The target is an Activator of Hsp90 ATPase homologue 1/2-like C-terminal domain-containing protein from Actinomycetes, or possibly one domain of it. Its binding site spans helices, strands and loops, with aromatic side chains set among several acidic ones.

Target sequence: MTAQPTGRIESGDRLVLTRLFRAPIAEIWAAVTDAERLARWYGTWSGDPSSGRVEVRMTAEDQAEPETLVILRCDPPHHLAMTLGESADAWRVDVDLHENPHEGDGMVTLRLTHWHPDPAELASVGPGWDYYLDRLVAAETGGDVDAVDFGRDYHPAMTEHYRALADELQVGG

The starting minibinder, 79 residues long: MSQIERIYRFYKRNNGNPGEMIFKDVIAYYAERLFTPEQKKEQERLEERFKNAKTKEEKDKVAEEALELLKKVLRENSR

Predicted starting complex, target first:
Amino acid sequence: MTAQPTGRIESGDRLVLTRLFRAPIAEIWAAVTDAERLARWYGTWSGDPSSGRVEVRMTAEDQAEPETLVILRCDPPHHLAMTLGESADAWRVDVDLHENPHEGDGMVTLRLTHWHPDPAELASVGPGWDYYLDRLVAAETGGDVDAVDFGRDYHPAMTEHYRALADELQVGG
Amino acid sequence: MSQIERIYRFYKRNNGNPGEMIFKDVIAYYAERLFTPEQKKEQERLEERFKNAKTKEEKDKVAEEALELLKKVLRENSR
């Protein structure tokens, strides 16, 4: 089955992607926050989270330079708010988890929010988020994380979906 | 600095299409909004070189030049 874009613009100011999991919320929270779990699909981190900063090296971006992740808020097991980088234009990203019994018993919804995305970057950033979230799904379902292939299934395959989303952003940035 | 270099590096490392991303996704947006006529001419020359390049190495070299042009334009317009 070919990967499909899942991102949408909400309220004219944020890119939102969602995934559903049949798993306890604490398990999905650990997949996003625990160093050993995160390493299966996203990358490794080190440092002291109580300082408000950790260093992250993304596994899928082989040989990537480590990058500072600034923790803005962490409310287990529901909410993590962070920036990816320390510059004035660092991406602001939230991860929210909630139990969603309307989707079935034991269902948890993960919502990733990328705030104030640059319209010039949407067509390139959106496929990247779908890629990482599909790796997370593979890790949580016993799939093959390494079979998720960015150049084959995400770019340029998803570009038109995300390019069209730029029209939904409020102008005046 | 904008996150463009971060996106570019991700694409390059994950067997994406960094030249296509730069020219079709990012420069297409900024050229109509921030580029001077001289910068548009340079962008057009780079795009022709990209289309005509026959190897990955040539395409990557042109893409890196396009990234540097874009970074310069963004820096000039962010004061």

All structures and binding outcomes here are computed predictions, untested by experiment. The binder meets the target mainly through its first two helices, and each step edits the incumbent, the best design so far.

## Step 1: F10Y

What does an added hydroxyl do to binder Phe10, which sits in helix 1 against target Glu61, Gly128, Tyr131, Tyr132 and Phe150? Predicted binding is far weaker, and the edit is dropped. The binder can no longer be placed reliably, perhaps because this largely aromatic pocket has little room for a polar group.

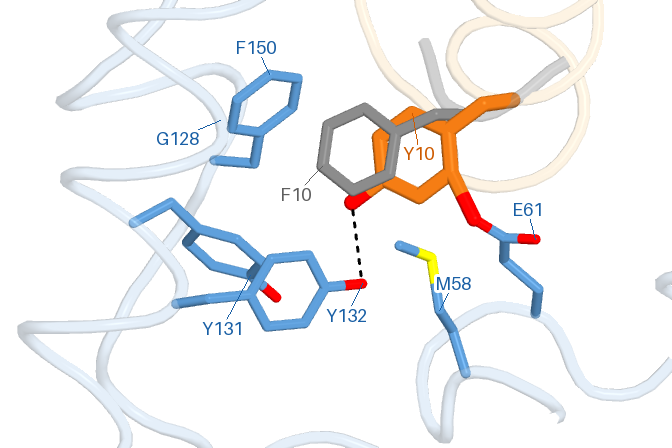
F10Y, with the old side chain in gray, the new one in orange and target residues, including Tyr131, Tyr132 and Phe150, in blue. Dashes in these pictures mark polar contacts in a single prediction; the text follows the consensus of the predictions, so the two can differ.

## Step 2: Y11R

Binder Tyr11 hydrogen-bonds to the backbone of target Ser124 and rests against Phe150 and His155. Can arginine take its place? The edit is predicted to be very harmful, so tyrosine stays. No dependable complex emerges, suggesting that a flexible, charged chain cannot replace the ring and its hydroxyl.

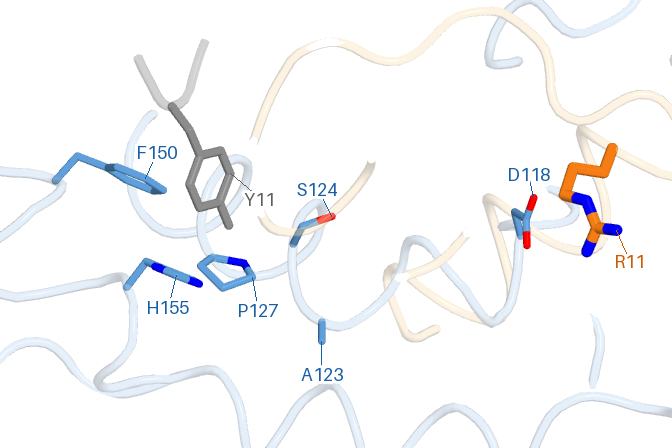
Y11R laid onto the earlier pose, near target Ser124, Phe150 and His155.

## Step 3: Y29R

How does arginine fare in helix 2, where binder Tyr29 covers target Pro119 and Ala120? The modelled interaction gets much weaker, and the incumbent stands. The variant's placement is uncertain, but those small nonpolar residues probably favor a flat ring over a charge.

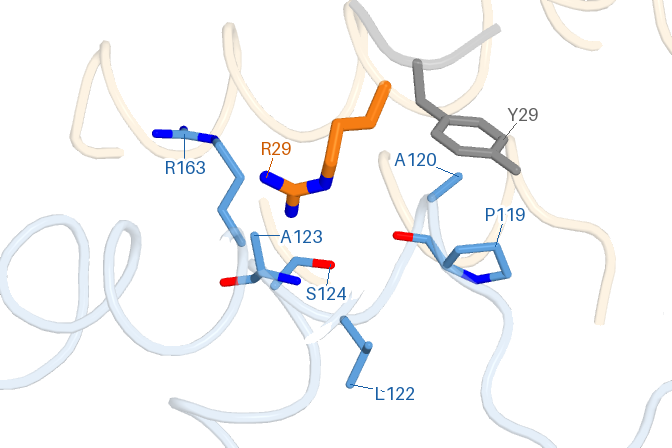
Y29R laid onto the earlier pose, near target Pro119, Ala120 and Arg163.

## Step 4: Q3F

Early in helix 1, binder Gln3 touches target Trp91 and hydrogen-bonds to the Asp89 backbone. What if it becomes phenylalanine? This is expected to reduce affinity and is not kept. The binder shifts, setting the ring against target Asp118, Ala120 and Glu121. Binder Arg6 trades its salt bridge with target Glu67 for one with Asp89, and both it and binder Ile7 lose target Trp91, a plausible source of the cost.

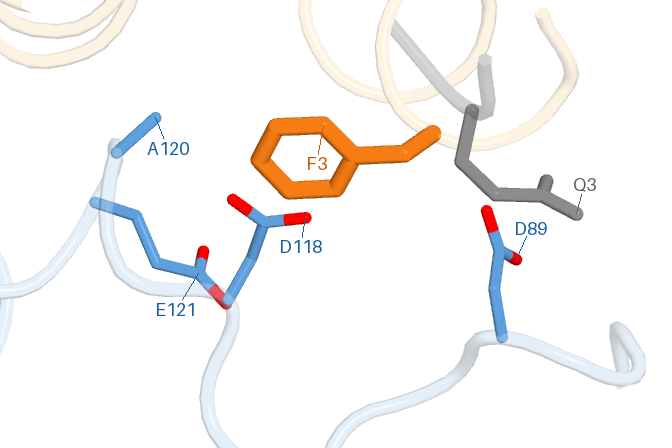
Q3F with the old binder laid onto the new pose, beside target Asp89, Asp118, Ala120 and Glu121.

## Step 5: Q3R

Would arginine in place of the same glutamine suit the acidic surroundings? Predicted binding is about the same, so Gln3 stays. Arg3 keeps the old contacts and adds salt bridges to target Asp89, Asp118 and Glu121. Their benefit may be offset by the cost of shedding water and ordering a long side chain.

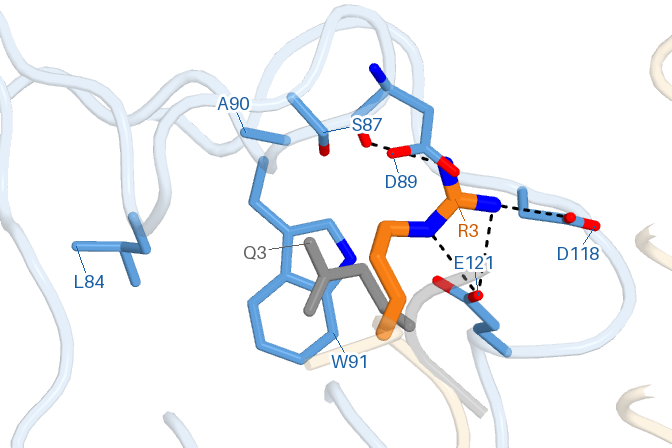
Q3R among target Asp89, Trp91, Asp118 and Glu121.

## Step 6: R13K

Binder Arg13, late in helix 1, lies against target Glu61 and Ala64. Does it matter if lysine carries the charge? Predicted binding is stronger, and R13K joins the incumbent. Lys13 contacts target Ala60, while binder Gln3 gains a hydrogen bond to the backbone of target Leu84. The slimmer side chain may let the helix settle more comfortably.

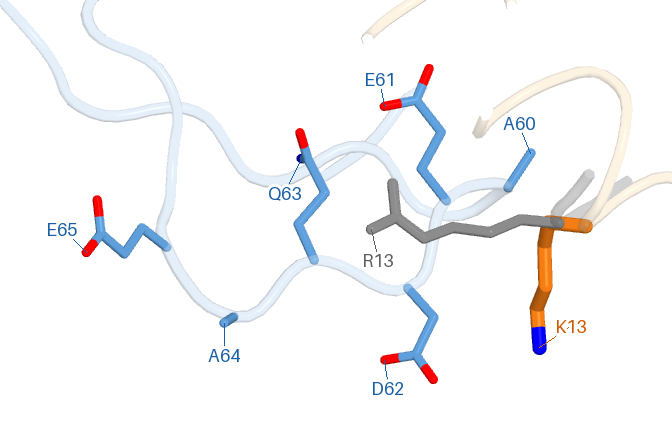
R13K beside target Ala60, Glu61, Asp62 and Ala64.

## Step 7: Q3K

Binder Gln3 now bonds to the target's Leu84 backbone and touches Asp89 and Trp91. What does lysine do here? The edit is predicted to be harmful and is set aside. Lys3 forms a salt bridge with target Glu121 and moves its hydrogen bond to the Asp89 backbone, which may not repay the loss at Leu84.

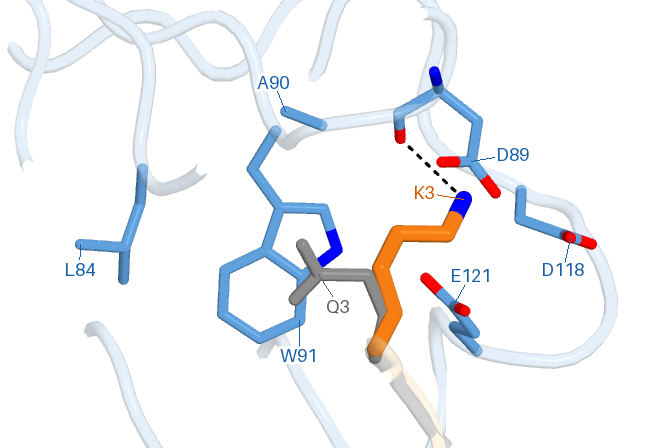
Q3K near target Leu84, Asp89, Trp91 and Glu121.

## Step 8: Q3K/N15G/E47K

What if that replacement of Gln3 comes with edits to binder Asn15, a loop residue grazing target Gly151, and binder Glu47, off the interface in helix 3? The modelled interaction gets stronger, and all three are carried forward.

Lys3 makes the same contacts as in step 7, Gly15 still only grazes the target, and Lys47 finds no lasting partner. Since Q3K alone is unfavorable, the gain seems to need one or both of its companions. Glycine may ease the loop's turn, and lysine may complement the acidic target, but their effects cannot be separated.

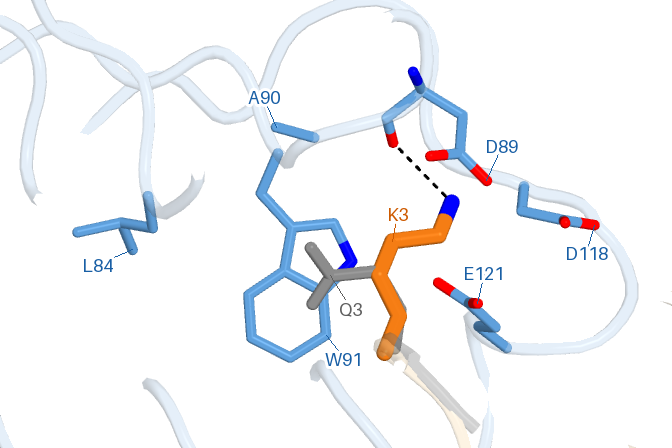
Q3K from the combined edit, near target Leu84, Asp89, Trp91 and Glu121.

## Step 9: K72R

Does exchanging lysine for arginine matter at binder position 72, outside the interface in helix 4? It is predicted to be harmless but brings no gain, so Lys72 remains. Arginine preserves the charge and does not engage the target either.

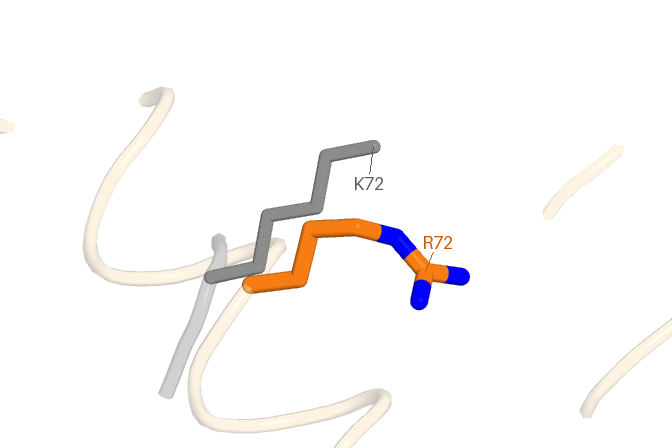
K72R, with no target residue close enough to draw.

## Step 10: F10Y

Binder Phe10 still sits among target Glu61, Gly128, Tyr131, Tyr132 and Phe150. How does tyrosine fare in the current incumbent? It is expected to reduce affinity sharply and is discarded. Again the binder has no reliable placement, which points to a problem local to the pocket.

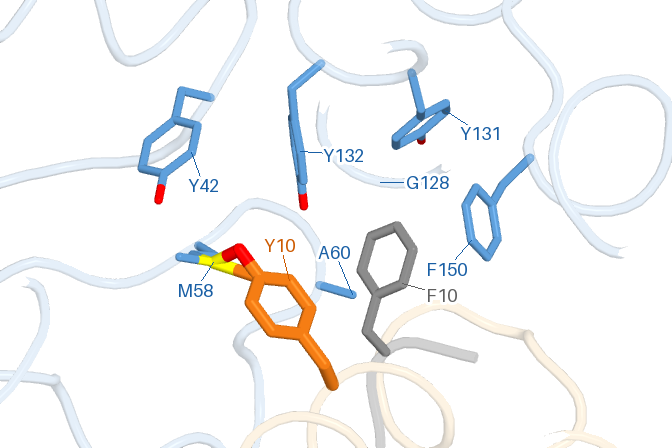
F10Y among target Tyr42, Met58, Tyr131, Tyr132 and Phe150.

## Step 11: F50Y

What does the same hydroxyl do at binder Phe50, a helix 3 residue with no persistent target contact? The modelled interaction is essentially unchanged, and the incumbent stays. Tyr50 also lies outside the interface, probably explaining the contrast with position 10.

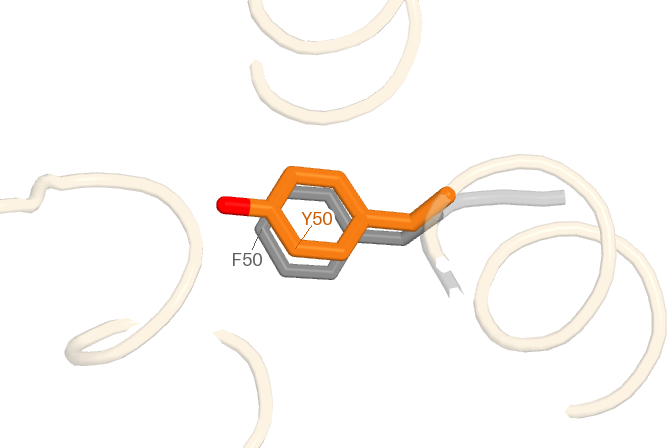
F50Y, with no target residue near enough to show.

## Step 12: N14D/G15A/D25N

Binder Asn14 hydrogen-bonds to the target's Ala60 backbone and touches Phe150, while binder Gly15 skims target Gly151. In helix 2, binder Asp25 meets target Ala123 and forms a salt bridge with Arg163. What happens when all three change?

Predicted binding is much weaker, and none of the edits is kept. There is no trustworthy complex to inspect. Asp14 would bring negative charge near an acidic target loop, Ala15 could strain the turn, and Asn25 cannot form a salt bridge, but no single edit can be blamed.

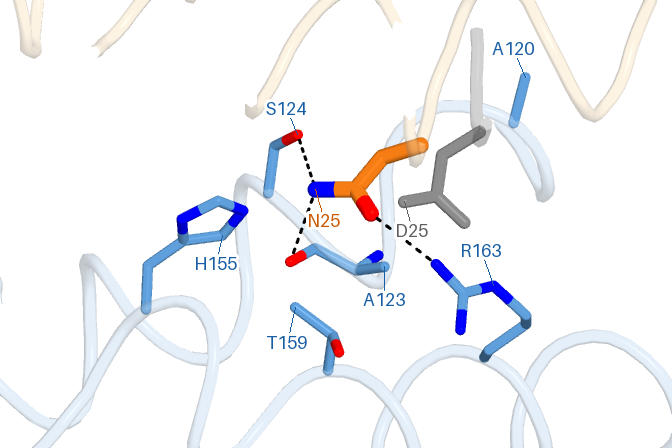
D25N from the combined edit, near target Ala123, His155 and Arg163.

## Step 13: Y30R

Binder Tyr30, in helix 2, hydrogen-bonds to target Asp118 and leans on Ala120. Can arginine do that job? Expected affinity hardly moves, so Tyr30 is retained. Arg30 forms a salt bridge with Asp118 and still touches Ala120, apparently an even trade. Binder Lys3 also turns from target Glu121 toward Glu67.

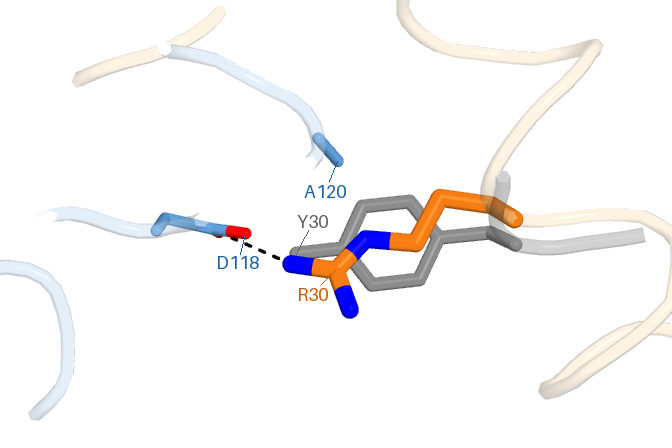
Y30R beside target Asp118 and Ala120.

## Step 14: I7V

From the middle of helix 1, binder Ile7 reaches target Trp91, Glu121 and Val125. What follows from removing one carbon? The modelled interaction gets far weaker, and isoleucine stays. Val7 keeps only the Trp91 contact, so the shorter side chain probably leaves a gap.

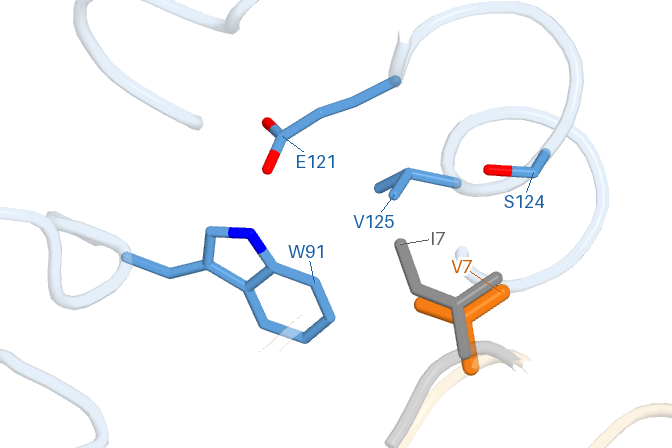
I7V among target Trp91, Glu121, Ser124 and Val125.

## Step 15: A28P

Binder Ala28 sits in helix 2 without a lasting hold on the target. What does proline do there? It is predicted to be helpful and enters the incumbent. Pro28 has no regular target partner either, so contacts do not explain the gain. Proline restricts the backbone and might favor a shape that presents the neighboring Tyr29 and Tyr30 well.

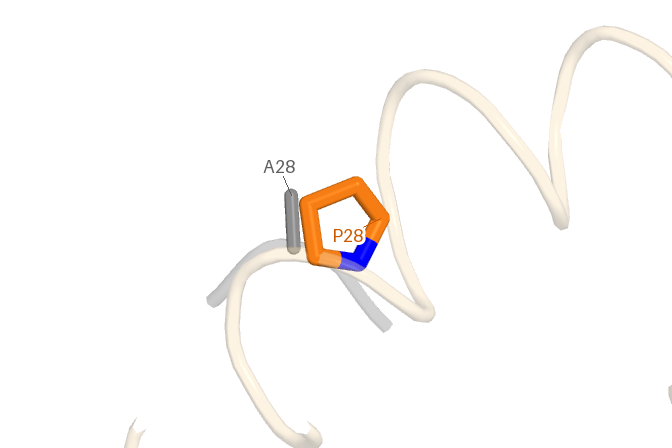
A28P, with no target residue within drawing range.

## Step 16: I7A

Can alanine stand in for binder Ile7 against target Trp91, Glu121 and Val125? The edit is expected to reduce affinity greatly and is rejected. The binder's position becomes uncertain. As with valine, the side chain is likely too small to fill the space.

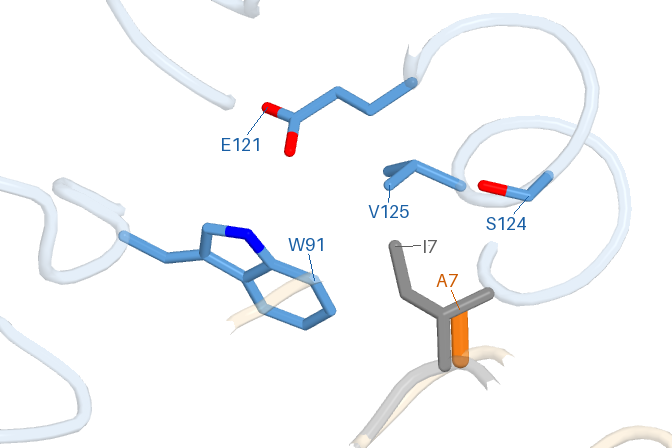
I7A near target Trp91, Glu121, Ser124 and Val125.

## Step 17: R6L

Binder Arg6, in helix 1, forms a salt bridge with target Glu67 and lies along Trp91. What if nonpolar leucine replaces it? Predicted binding is about level, leaving the incumbent in place. Leu6 contacts target Met58 and Trp91. Binder Lys3 leaves target Glu121 for Glu67 and the Leu84 backbone, while binder Ile4 picks up Glu121. These changes may compensate for the missing arginine.

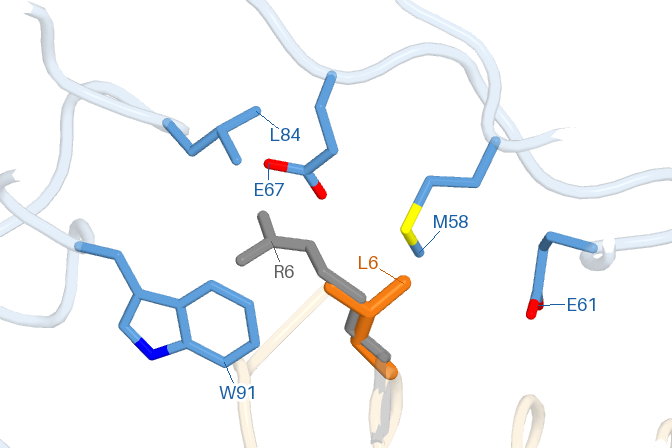
R6L near target Met58, Glu67, Leu84 and Trp91.

## Step 18: R6Q

And what if Arg6, with its contacts to target Glu67 and Trp91, becomes neutral but polar glutamine? This is expected to enhance affinity, and the variant becomes the incumbent. Gln6 hydrogen-bonds to Glu67, and binder Lys3 again leaves target Glu121 to pair with Glu67 and bond to the Leu84 backbone. Leucine prompts a similar move without a gain, so the advantage may lie in glutamine and lysine engaging Glu67 together.

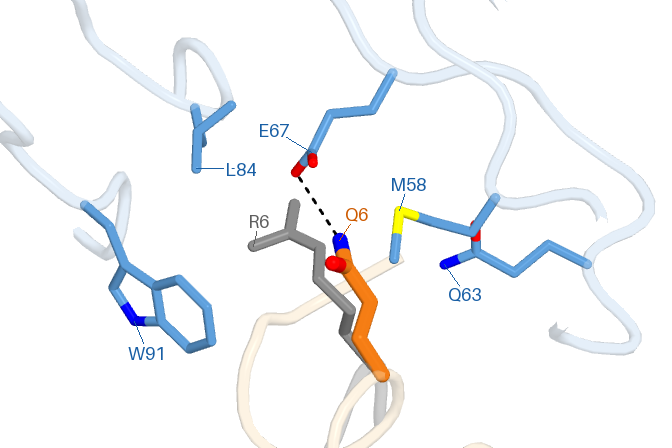
R6Q near target Met58, Gln63, Glu67, Leu84 and Trp91.

## The resulting design

The best design overall carries Q3K/R6Q/R13K/N15G/A28P/E47K. Its predicted binding is far stronger than the starting design's, and its interface is modelled with confidence.

Final sequence: MSKIEQIYRFYKKNGGNPGEMIFKDVIPYYAERLFTPEQKKEQERLKERFKNAKTKEEKDKVAEEALELLKKVLRENSR

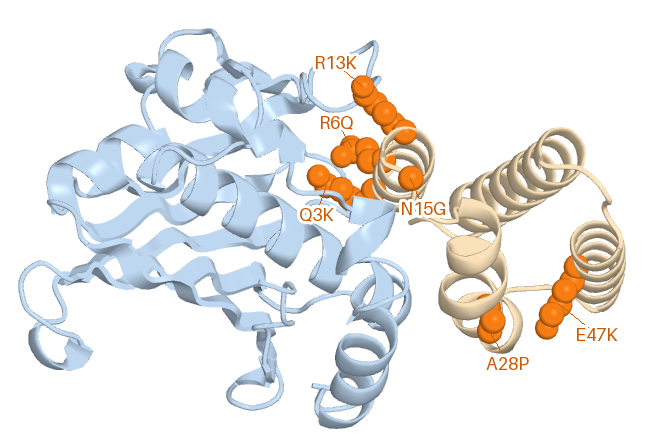
The whole final complex, with the target in pale blue, the binder in pale orange and side chains that differ from the start as orange spheres.

## What this target wants

The predictions favor a closely fitted, largely nonpolar core on binder helix 1. Position 7 calls for isoleucine's bulk against target Trp91 and Val125, position 10 for phenylalanine among target Tyr131, Tyr132 and Phe150, and position 11 for a tyrosine reaching the target's Ser124 backbone. On helix 2, they favor Tyr29 over target Pro119 and Ala120, while position 30 can meet target Asp118 with tyrosine or arginine.

Around that core, the favored design pairs binder Lys3 and Gln6 with target Glu67, sets Lys13 beside the target's Ala60 to Asp62 loop, and has proline at position 28. Binder Asn14, Gly15, Asp25 and Lys47 are worth retaining, though the evidence for them comes from combined edits.

The predictions argue against shrinking position 7, adding a hydroxyl at 10, putting arginine at 11 or 29, or placing phenylalanine at 3. Even beside so many acidic residues, an extra salt bridge does not guarantee stronger predicted binding.